Fitting a minibinder to a DUF6221 family protein

The surface covered by this binder is a largely helical face of a DUF6221 family protein from Streptomycetaceae. Leucines, a methionine and other nonpolar side chains fill its middle, with polar residues around the rim. The 94-residue binder lay across it using its first two helices.

Target sequence: MEDMLKFLTARIEEDRRHTIGVHDGSAVLDSHLRMLDAIERLAGDLRGPDPWDSLVHGLLHALRVLAQTYSVHPDYREEEWHP

Starting binder: SEEKKKKLEEEAKKEAKNMLKNIKKVIKQAKSEEDVKKVLEVAILFIEYLKLSGVIPEDEDVEKLKKLAEFLREKEEKGELSPEAAREFLKKID

Predicted complex (target, then binder):
Amino acid sequence: MEDMLKFLTARIEEDRRHTIGVHDGSAVLDSHLRMLDAIERLAGDLRGPDPWDSLVHGLLHALRVLAQTYSVHPDYREEEWHP
Amino acid sequence: SEEKKKKLEEEAKKEAKNMLKNIKKVIKQAKSEEDVKKVLEVAILFIEYLKLSGVIPEDEDVEKLKKLAEFLREKEEKGELSPEAAREFLKKID
């Protein structure tokens, strides 16, 4: 999971750099890192099947779907990260 | 590619619907402001995910999540956040 979040961070940084063409997104990058860090924190507190855990699992599923859009990248780990 | 973008949109719509379903369950069982704050955090994180992914579907459930997050944030700022207020709001957007 932590490795998937690092993978996503790298892919998103690369995409933004190519789209914008300049290093002007430091605050935007910080926002993305805070979001991923918050989701990782919530995932670390999962206890068992209940409605609270289902919300966090929903966020994790969304991240797995996003990571799959980068599945051609050599660092993508299909067996661990597929939705 | 357009195929991957369509898949992201379809999955985002499914997840928004699933999130609203689970949020209703959590709010129904909520006993404290803290329980509602957790719902607010999850809703905000999902909305940030949509912005990050570049996929912002025109979808009724996505709009409901945005409105819920706005409502709960407003109540939190005023010191009025409660399970009861959250339940009343959910009935209005349902």

All structures and binding outcomes here were predicted by computer, and none was measured. Each step made one or two swaps in the parent sequence, meaning the best design up to that point.

Step 1 was M19Y, in the binder's first helix, where Met19 rested against target Leu55 and Leu59. The calculation strongly disfavored it. The tyrosine hydrogen-bonded to the target backbone at Gly58 and Leu59, but binder Phe46 lost contact with Leu59. A rigid ring this close to the target helix may have disturbed its neighbors.

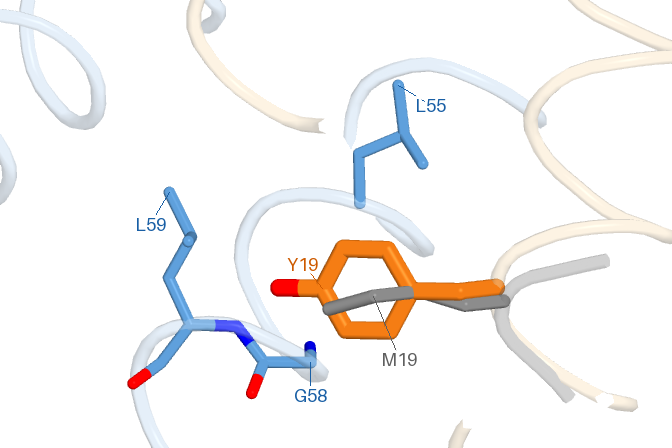
M19Y beside target Leu55, Gly58 and Leu59, with the old side chain gray, the new one orange and target residues blue. Each close-up shows one of several predicted models, with close polar atoms joined by dashes; the discussion ignores those that don't recur across predictions.

Step 2, V26F, enlarged a first-helix valine that touched target Pro51 and Trp52. Predicted binding stayed about the same. The ring also reached Leu55, so this spot seemed to have room for bulk without rewarding it.

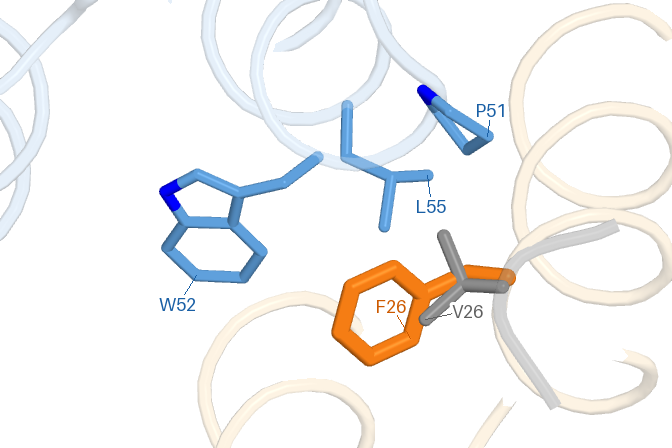
V26F with target Pro51, Trp52 and Leu55.

Step 3 combined K4N+E11M near the start of the first helix, where Lys4 met target Thr69 and Glu11 met Val65. The calculation was indifferent. Asn4 hydrogen-bonded to the Thr69 backbone and Met11 added target Ala62, apparently too little to matter.

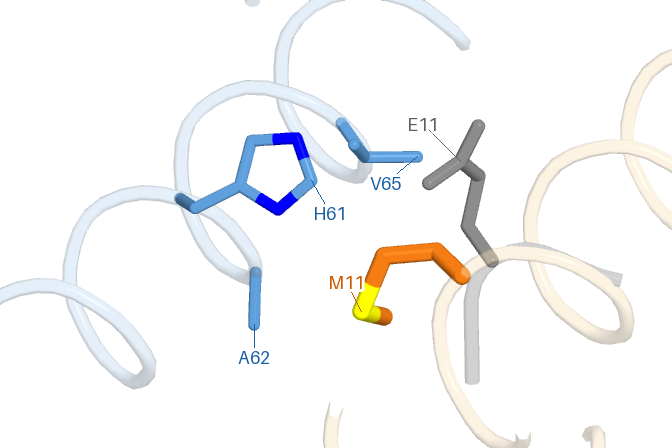
E11M with target His61, Ala62 and Val65.

Step 4 moved to the second helix with Y49L+S53A. Tyr49 lay against target Ala62, Leu63 and Leu66 and hydrogen-bonded to the Ala62 backbone, while Ser53 only grazed Leu66. The pair was predicted to bind better and became the parent sequence. Leu49 bridged two target helices, touching Met35 and Ile39 on one and Ala62 and Leu63 on the other, and Ala53 settled against Val65 and Leu66. Both swaps removed a hydroxyl from greasy surroundings, a plausible benefit, though their shares could not be separated.

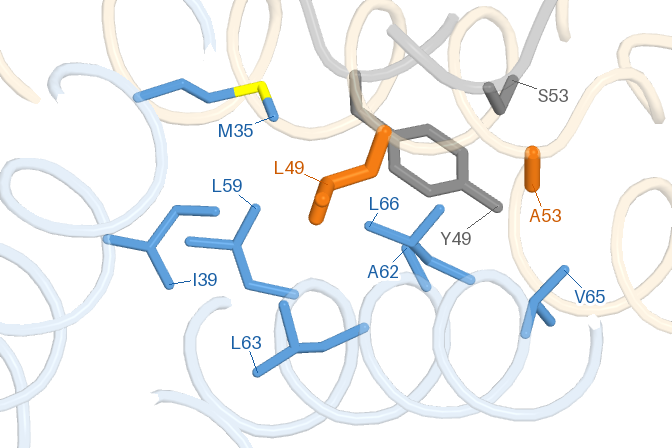
Y49L+S53A among target Met35, Ile39, Leu59, Ala62, Leu63, Val65 and Leu66.

Step 5 tried V26I+V55M. Binder Val26 now touched target Pro51, Trp52 and Leu55, and binder Val55, in a loop, brushed Val65. The prediction hardly moved. Ile26 kept the same partners and Met55 leaned more fully on Val65, again suggesting that extra bulk at the edges bought little.

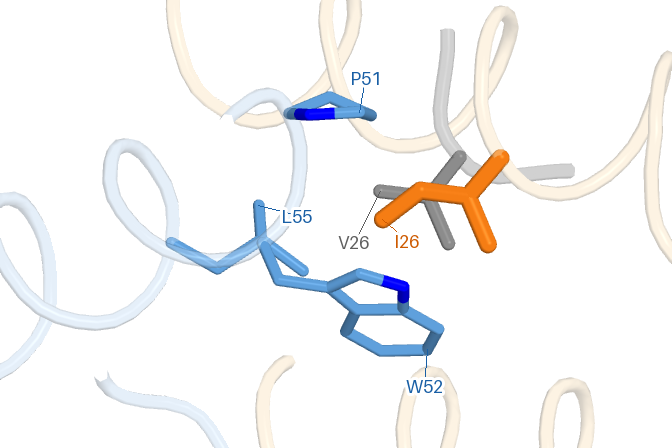
V26I with target Pro51, Trp52 and Leu55.

Step 6 returned to M19Y in the new parent sequence, where Met19 sat over target Gly58. The swap was expected to hurt. Tyr19 touched Leu55, Gly58 and Leu59 and hydrogen-bonded to the Leu55 backbone, but binder Val42 lost target Leu42 and Leu55. As before, the ring appeared to gain contacts at a neighbor's expense.

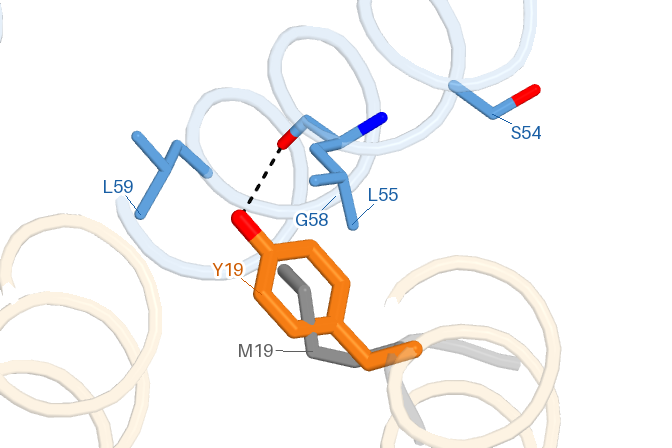
M19Y with target Ser54, Leu55, Gly58 and Leu59.

Step 7, E15P, replaced a first-helix glutamate lying against target Gly58 and His61. There was no real change in predicted binding. Pro15 kept only His61. Proline usually strains a helix, and the contacts did not explain why it was tolerated.

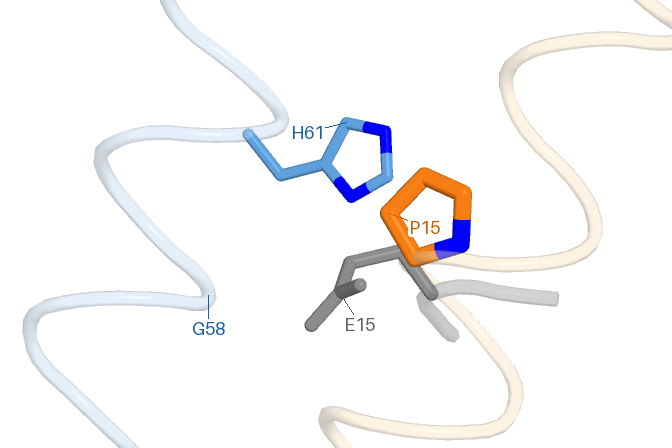
E15P with target Gly58 and His61.

Step 8 paired L8F+L49V. Binder Leu8 touched target Val65 and Gln68, and Leu49 spanned Met35, Ile39, Ala62 and Leu63. The calculation rated this level with the parent sequence. Phe8 kept only Gln68, while Val49 traded Ile39 for Leu66, so a smaller branched side chain seemed able to serve in that groove.

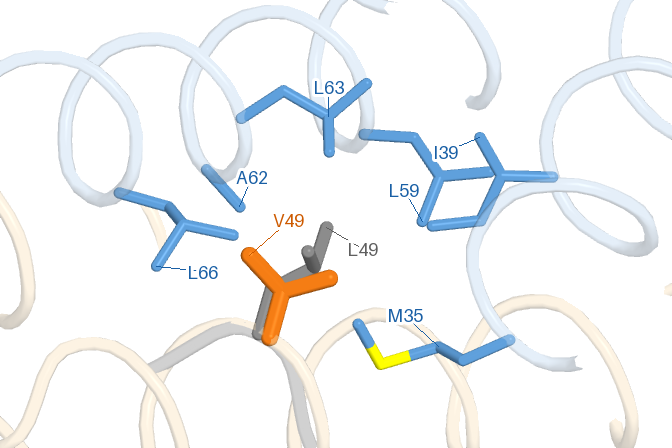
L49V with target Met35, Ile39, Leu59, Ala62, Leu63 and Leu66.

Step 9 was E11M+L49W, changing a glutamate that skimmed target His61 and the leucine in the groove. This design was predicted to bind worse. Met11 reached His61, Ala62 and Val65. Trp49 hydrogen-bonded to the Ala62 backbone and touched Leu66, but gave up Met35, Ile39 and Leu63. Since E11M had been part of a neutral pair earlier, the tryptophan's failure to bridge the helices was the likelier cause.

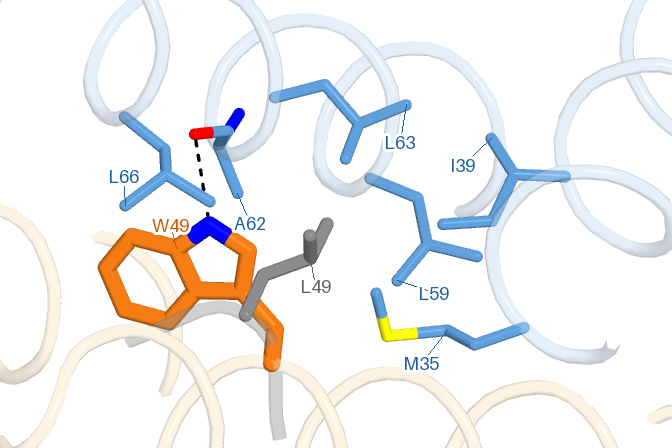
L49W with target Met35, Ile39, Leu59, Ala62, Leu63 and Leu66.

Step 10, M19N+L49F, altered the methionine over target Gly58 along with the same groove leucine. It was expected to hurt badly. Asn19 made only glancing contact with Leu55 and Gly58, and Phe49 lost Ala62 while picking up Leu36 and Leu66. A polar group on a nonpolar patch, an awkward ring, or both could have been responsible.

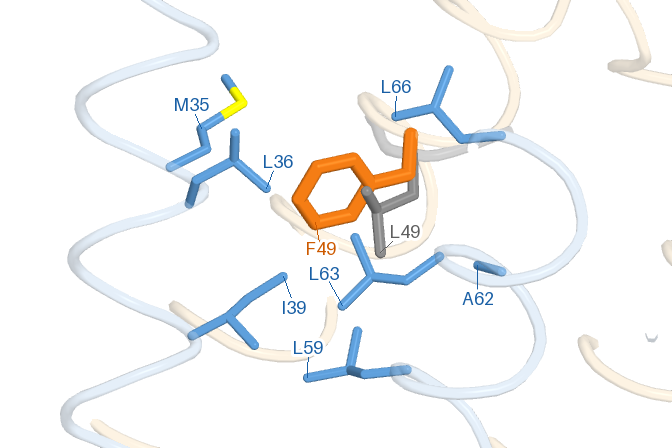
L49F with target Met35, Leu36, Ile39, Leu59, Ala62, Leu63 and Leu66.

Step 11 brought Q29D+L49I, replacing a first-helix glutamine beside target Pro51 and, again, the leucine between the target helices. The computed result was a draw. Asp29 had no lasting partner, while Ile49 kept all of leucine's and added Leu66. The groove apparently accepted another branched aliphatic shape.

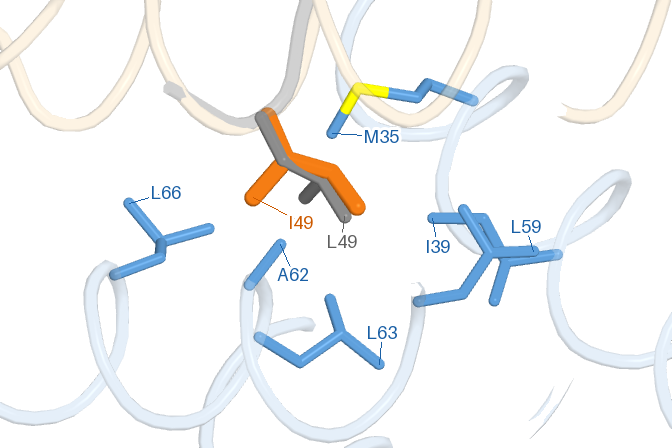
L49I with target Met35, Ile39, Leu59, Ala62, Leu63 and Leu66.

Step 12, E41R, reversed the charge of second-helix Glu41, which formed a salt bridge with target Arg41 and touched Leu42. Predicted binding was essentially unchanged. The new arginine lost the bridge and scarcely met Leu42. Salt bridges exposed to water often contribute little, which may have been the case here.

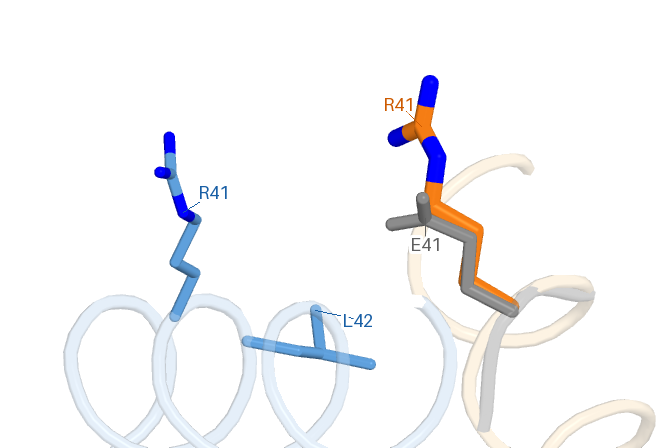
E41R with target Arg41 and Leu42.

Step 13 made K4Q, at a binder lysine that hydrogen-bonded to target Ser71. The calculation showed no preference. Gln4 merely brushed Gln68 and Ser71, suggesting that this peripheral bond was dispensable.

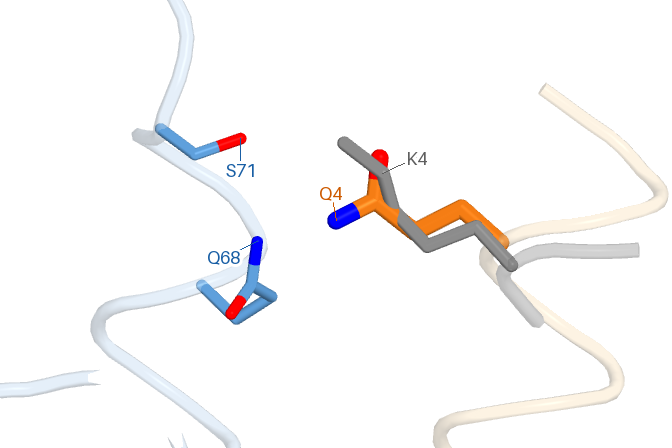
K4Q with target Gln68 and Ser71.

Step 14 joined E15N+K25E in the first helix, where Glu15 met target Gly58 and His61 and Lys25 met Pro51. It was expected neither to help nor to hurt. Asn15 hydrogen-bonded to His61 and the Gly58 backbone, and Glu25 stayed by Pro51. The new bonds may simply have replaced ones to water.

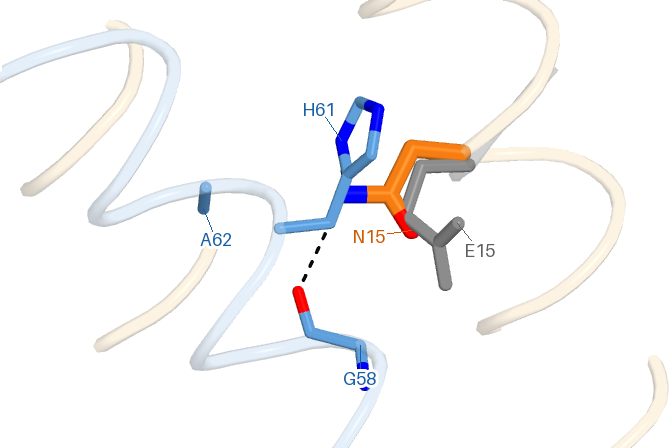
E15N with target Gly58, His61 and Ala62.

Step 15 tried L52R+A53L toward the end of the second helix. Binder Leu52 touched target His32 and Leu66, and Ala53 touched Val65 and Leu66. The calculation disfavored the pair. Arg52 gained a salt bridge with target Asp15 and a hydrogen bond to Tyr70, and Leu53 kept alanine's partners, but distant binder Lys4 and Leu8 lost contacts. Larger side chains here may have shifted the whole binder.

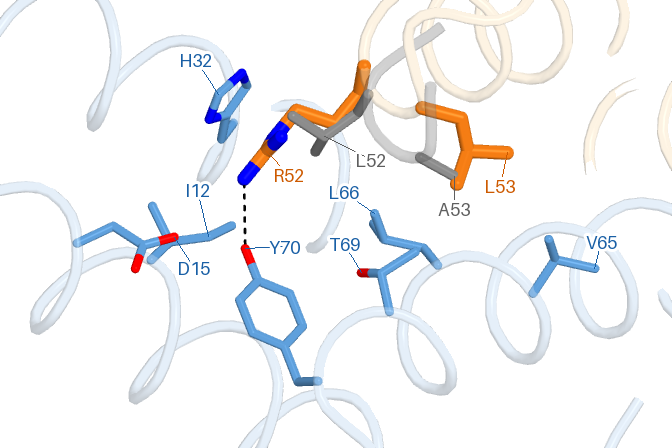
L52R+A53L with target Ile12, Asp15, His32, Val65, Leu66, Thr69 and Tyr70.

Step 16, L52A, shortened the same binder leucine next to target His32 and Leu66. The swap was expected to help and was carried forward. Ala52 kept both partners, and binder Glu48 came into contact with target Met35. A small, helix-friendly side chain probably let the second helix sit more snugly.

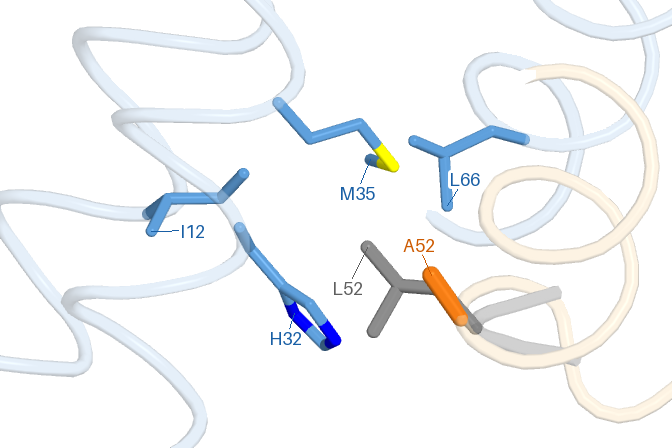
L52A with target Ile12, His32, Met35 and Leu66.

Step 17 was K4T+E11Y. At this point binder Lys4 touched target Gln68 and hydrogen-bonded to Ser71, while Glu11 hydrogen-bonded to His61. The calculation favored the pair, making it the new parent sequence. Thr4 had no stable contact, but Tyr11 lay against His61, Val65 and Pro83, and binder Leu8 also reached Pro83. A flat ring suits histidine and proline neighbors, so the tyrosine was the more plausible source of the gain, although it was not tested alone.

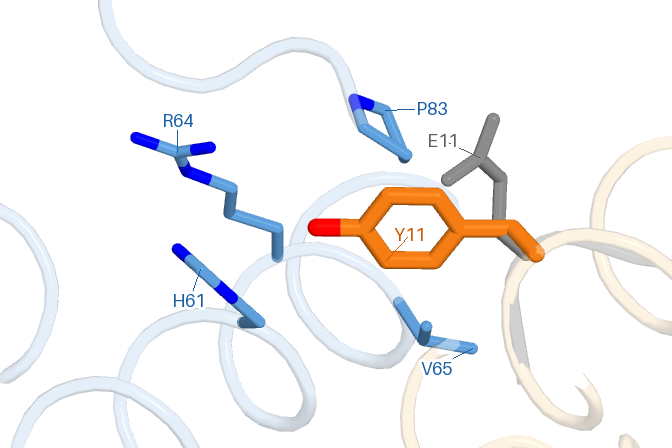
E11Y with target His61, Arg64, Val65 and Pro83.

Step 18 applied Y11F+L49F to that tyrosine and to Leu49, which now touched target Met35, Ile39, Ala62, Leu63 and Leu66. Predicted binding became far worse. Phe11 kept tyrosine's partners, whereas Phe49 exchanged Leu66 for Leu59, and binder Val42 and Leu45 lost target Leu42 and Ile39, respectively. Crowding by the ring at 49 would fit the earlier steps, but the missing hydroxyl at 11 could also have mattered.

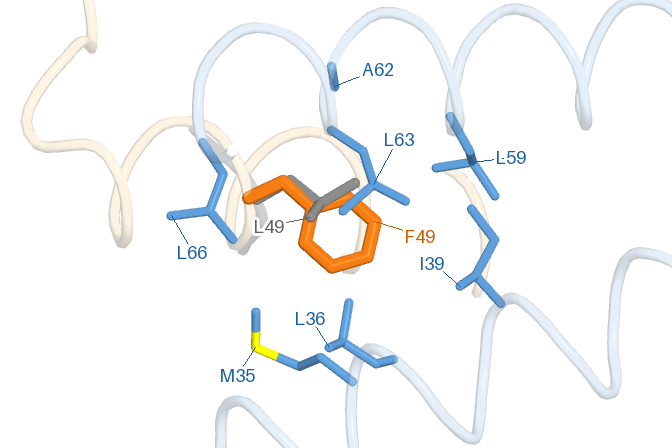
L49F with target Met35, Leu36, Ile39, Leu59, Ala62, Leu63 and Leu66.

Step 19, F46W, enlarged a second-helix ring resting on target Ala62. The prediction remained close to that of the parent sequence. Trp46 added Leu59 and a hydrogen bond to the Gly58 backbone, while binder Glu15 lost its bond to His61, so gains and losses may have canceled.

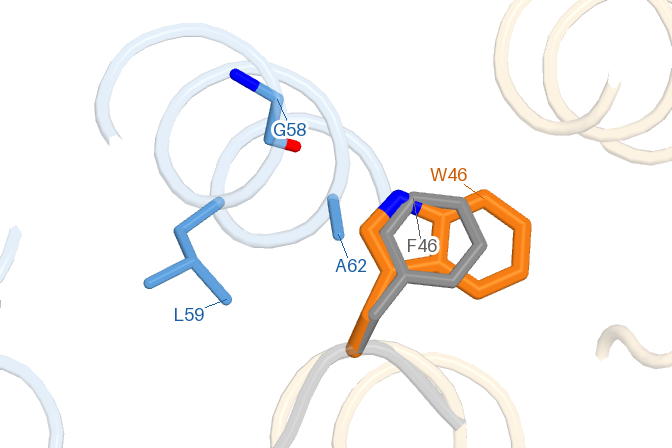
F46W with target Gly58, Leu59 and Ala62.

The best design came from step 17 and carried K4T+E11Y+Y49L+L52A+S53A. It was predicted to bind far better than the starting binder, with a confidently modelled interface.

Final binder: SEETKKKLEEYAKKEAKNMLKNIKKVIKQAKSEEDVKKVLEVAILFIELLKAAGVIPEDEDVEKLKKLAEFLREKEEKGELSPEAAREFLKKID

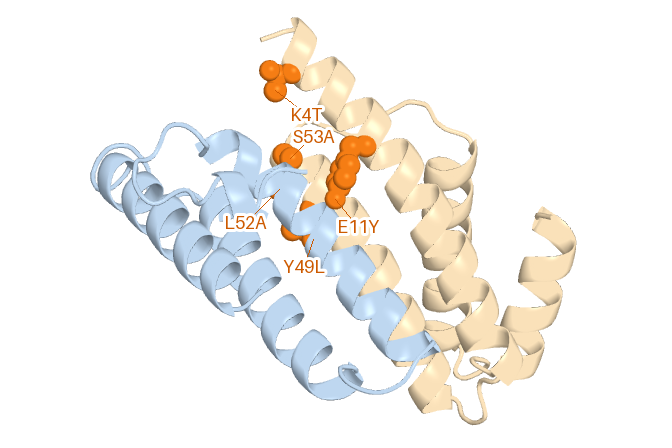
The final complex, with the target pale blue, the binder pale orange and side chains that differ from the start shown as orange spheres.

For this target, the predictions favored a closely fitted nonpolar core on the binder's second helix, with Val42, Leu45, Phe46 and Leu49 covering the target's hydrophobic middle. Position 49 suited a branched aliphatic side chain between target Met35, Ile39, Ala62 and Leu63: leucine, or comparably isoleucine or valine. Every design that put a ring back there was disfavored, though each carried a second swap. Alanine was favored at binder position 52 and, together with Leu49, at 53, beside target Leu66.

On the first helix, the predictions favored keeping Met19 over target Gly58 and, in the company of Thr4, placing tyrosine at 11 against His61, Val65 and Pro83. Binder positions 4, 15, 25, 26, 29 and 41 were forgiving. The calculations argued against tyrosine at 19, against large side chains at 52 and 53 together, and against adding hydrogen bonds or salt bridges at the cost of nonpolar fit.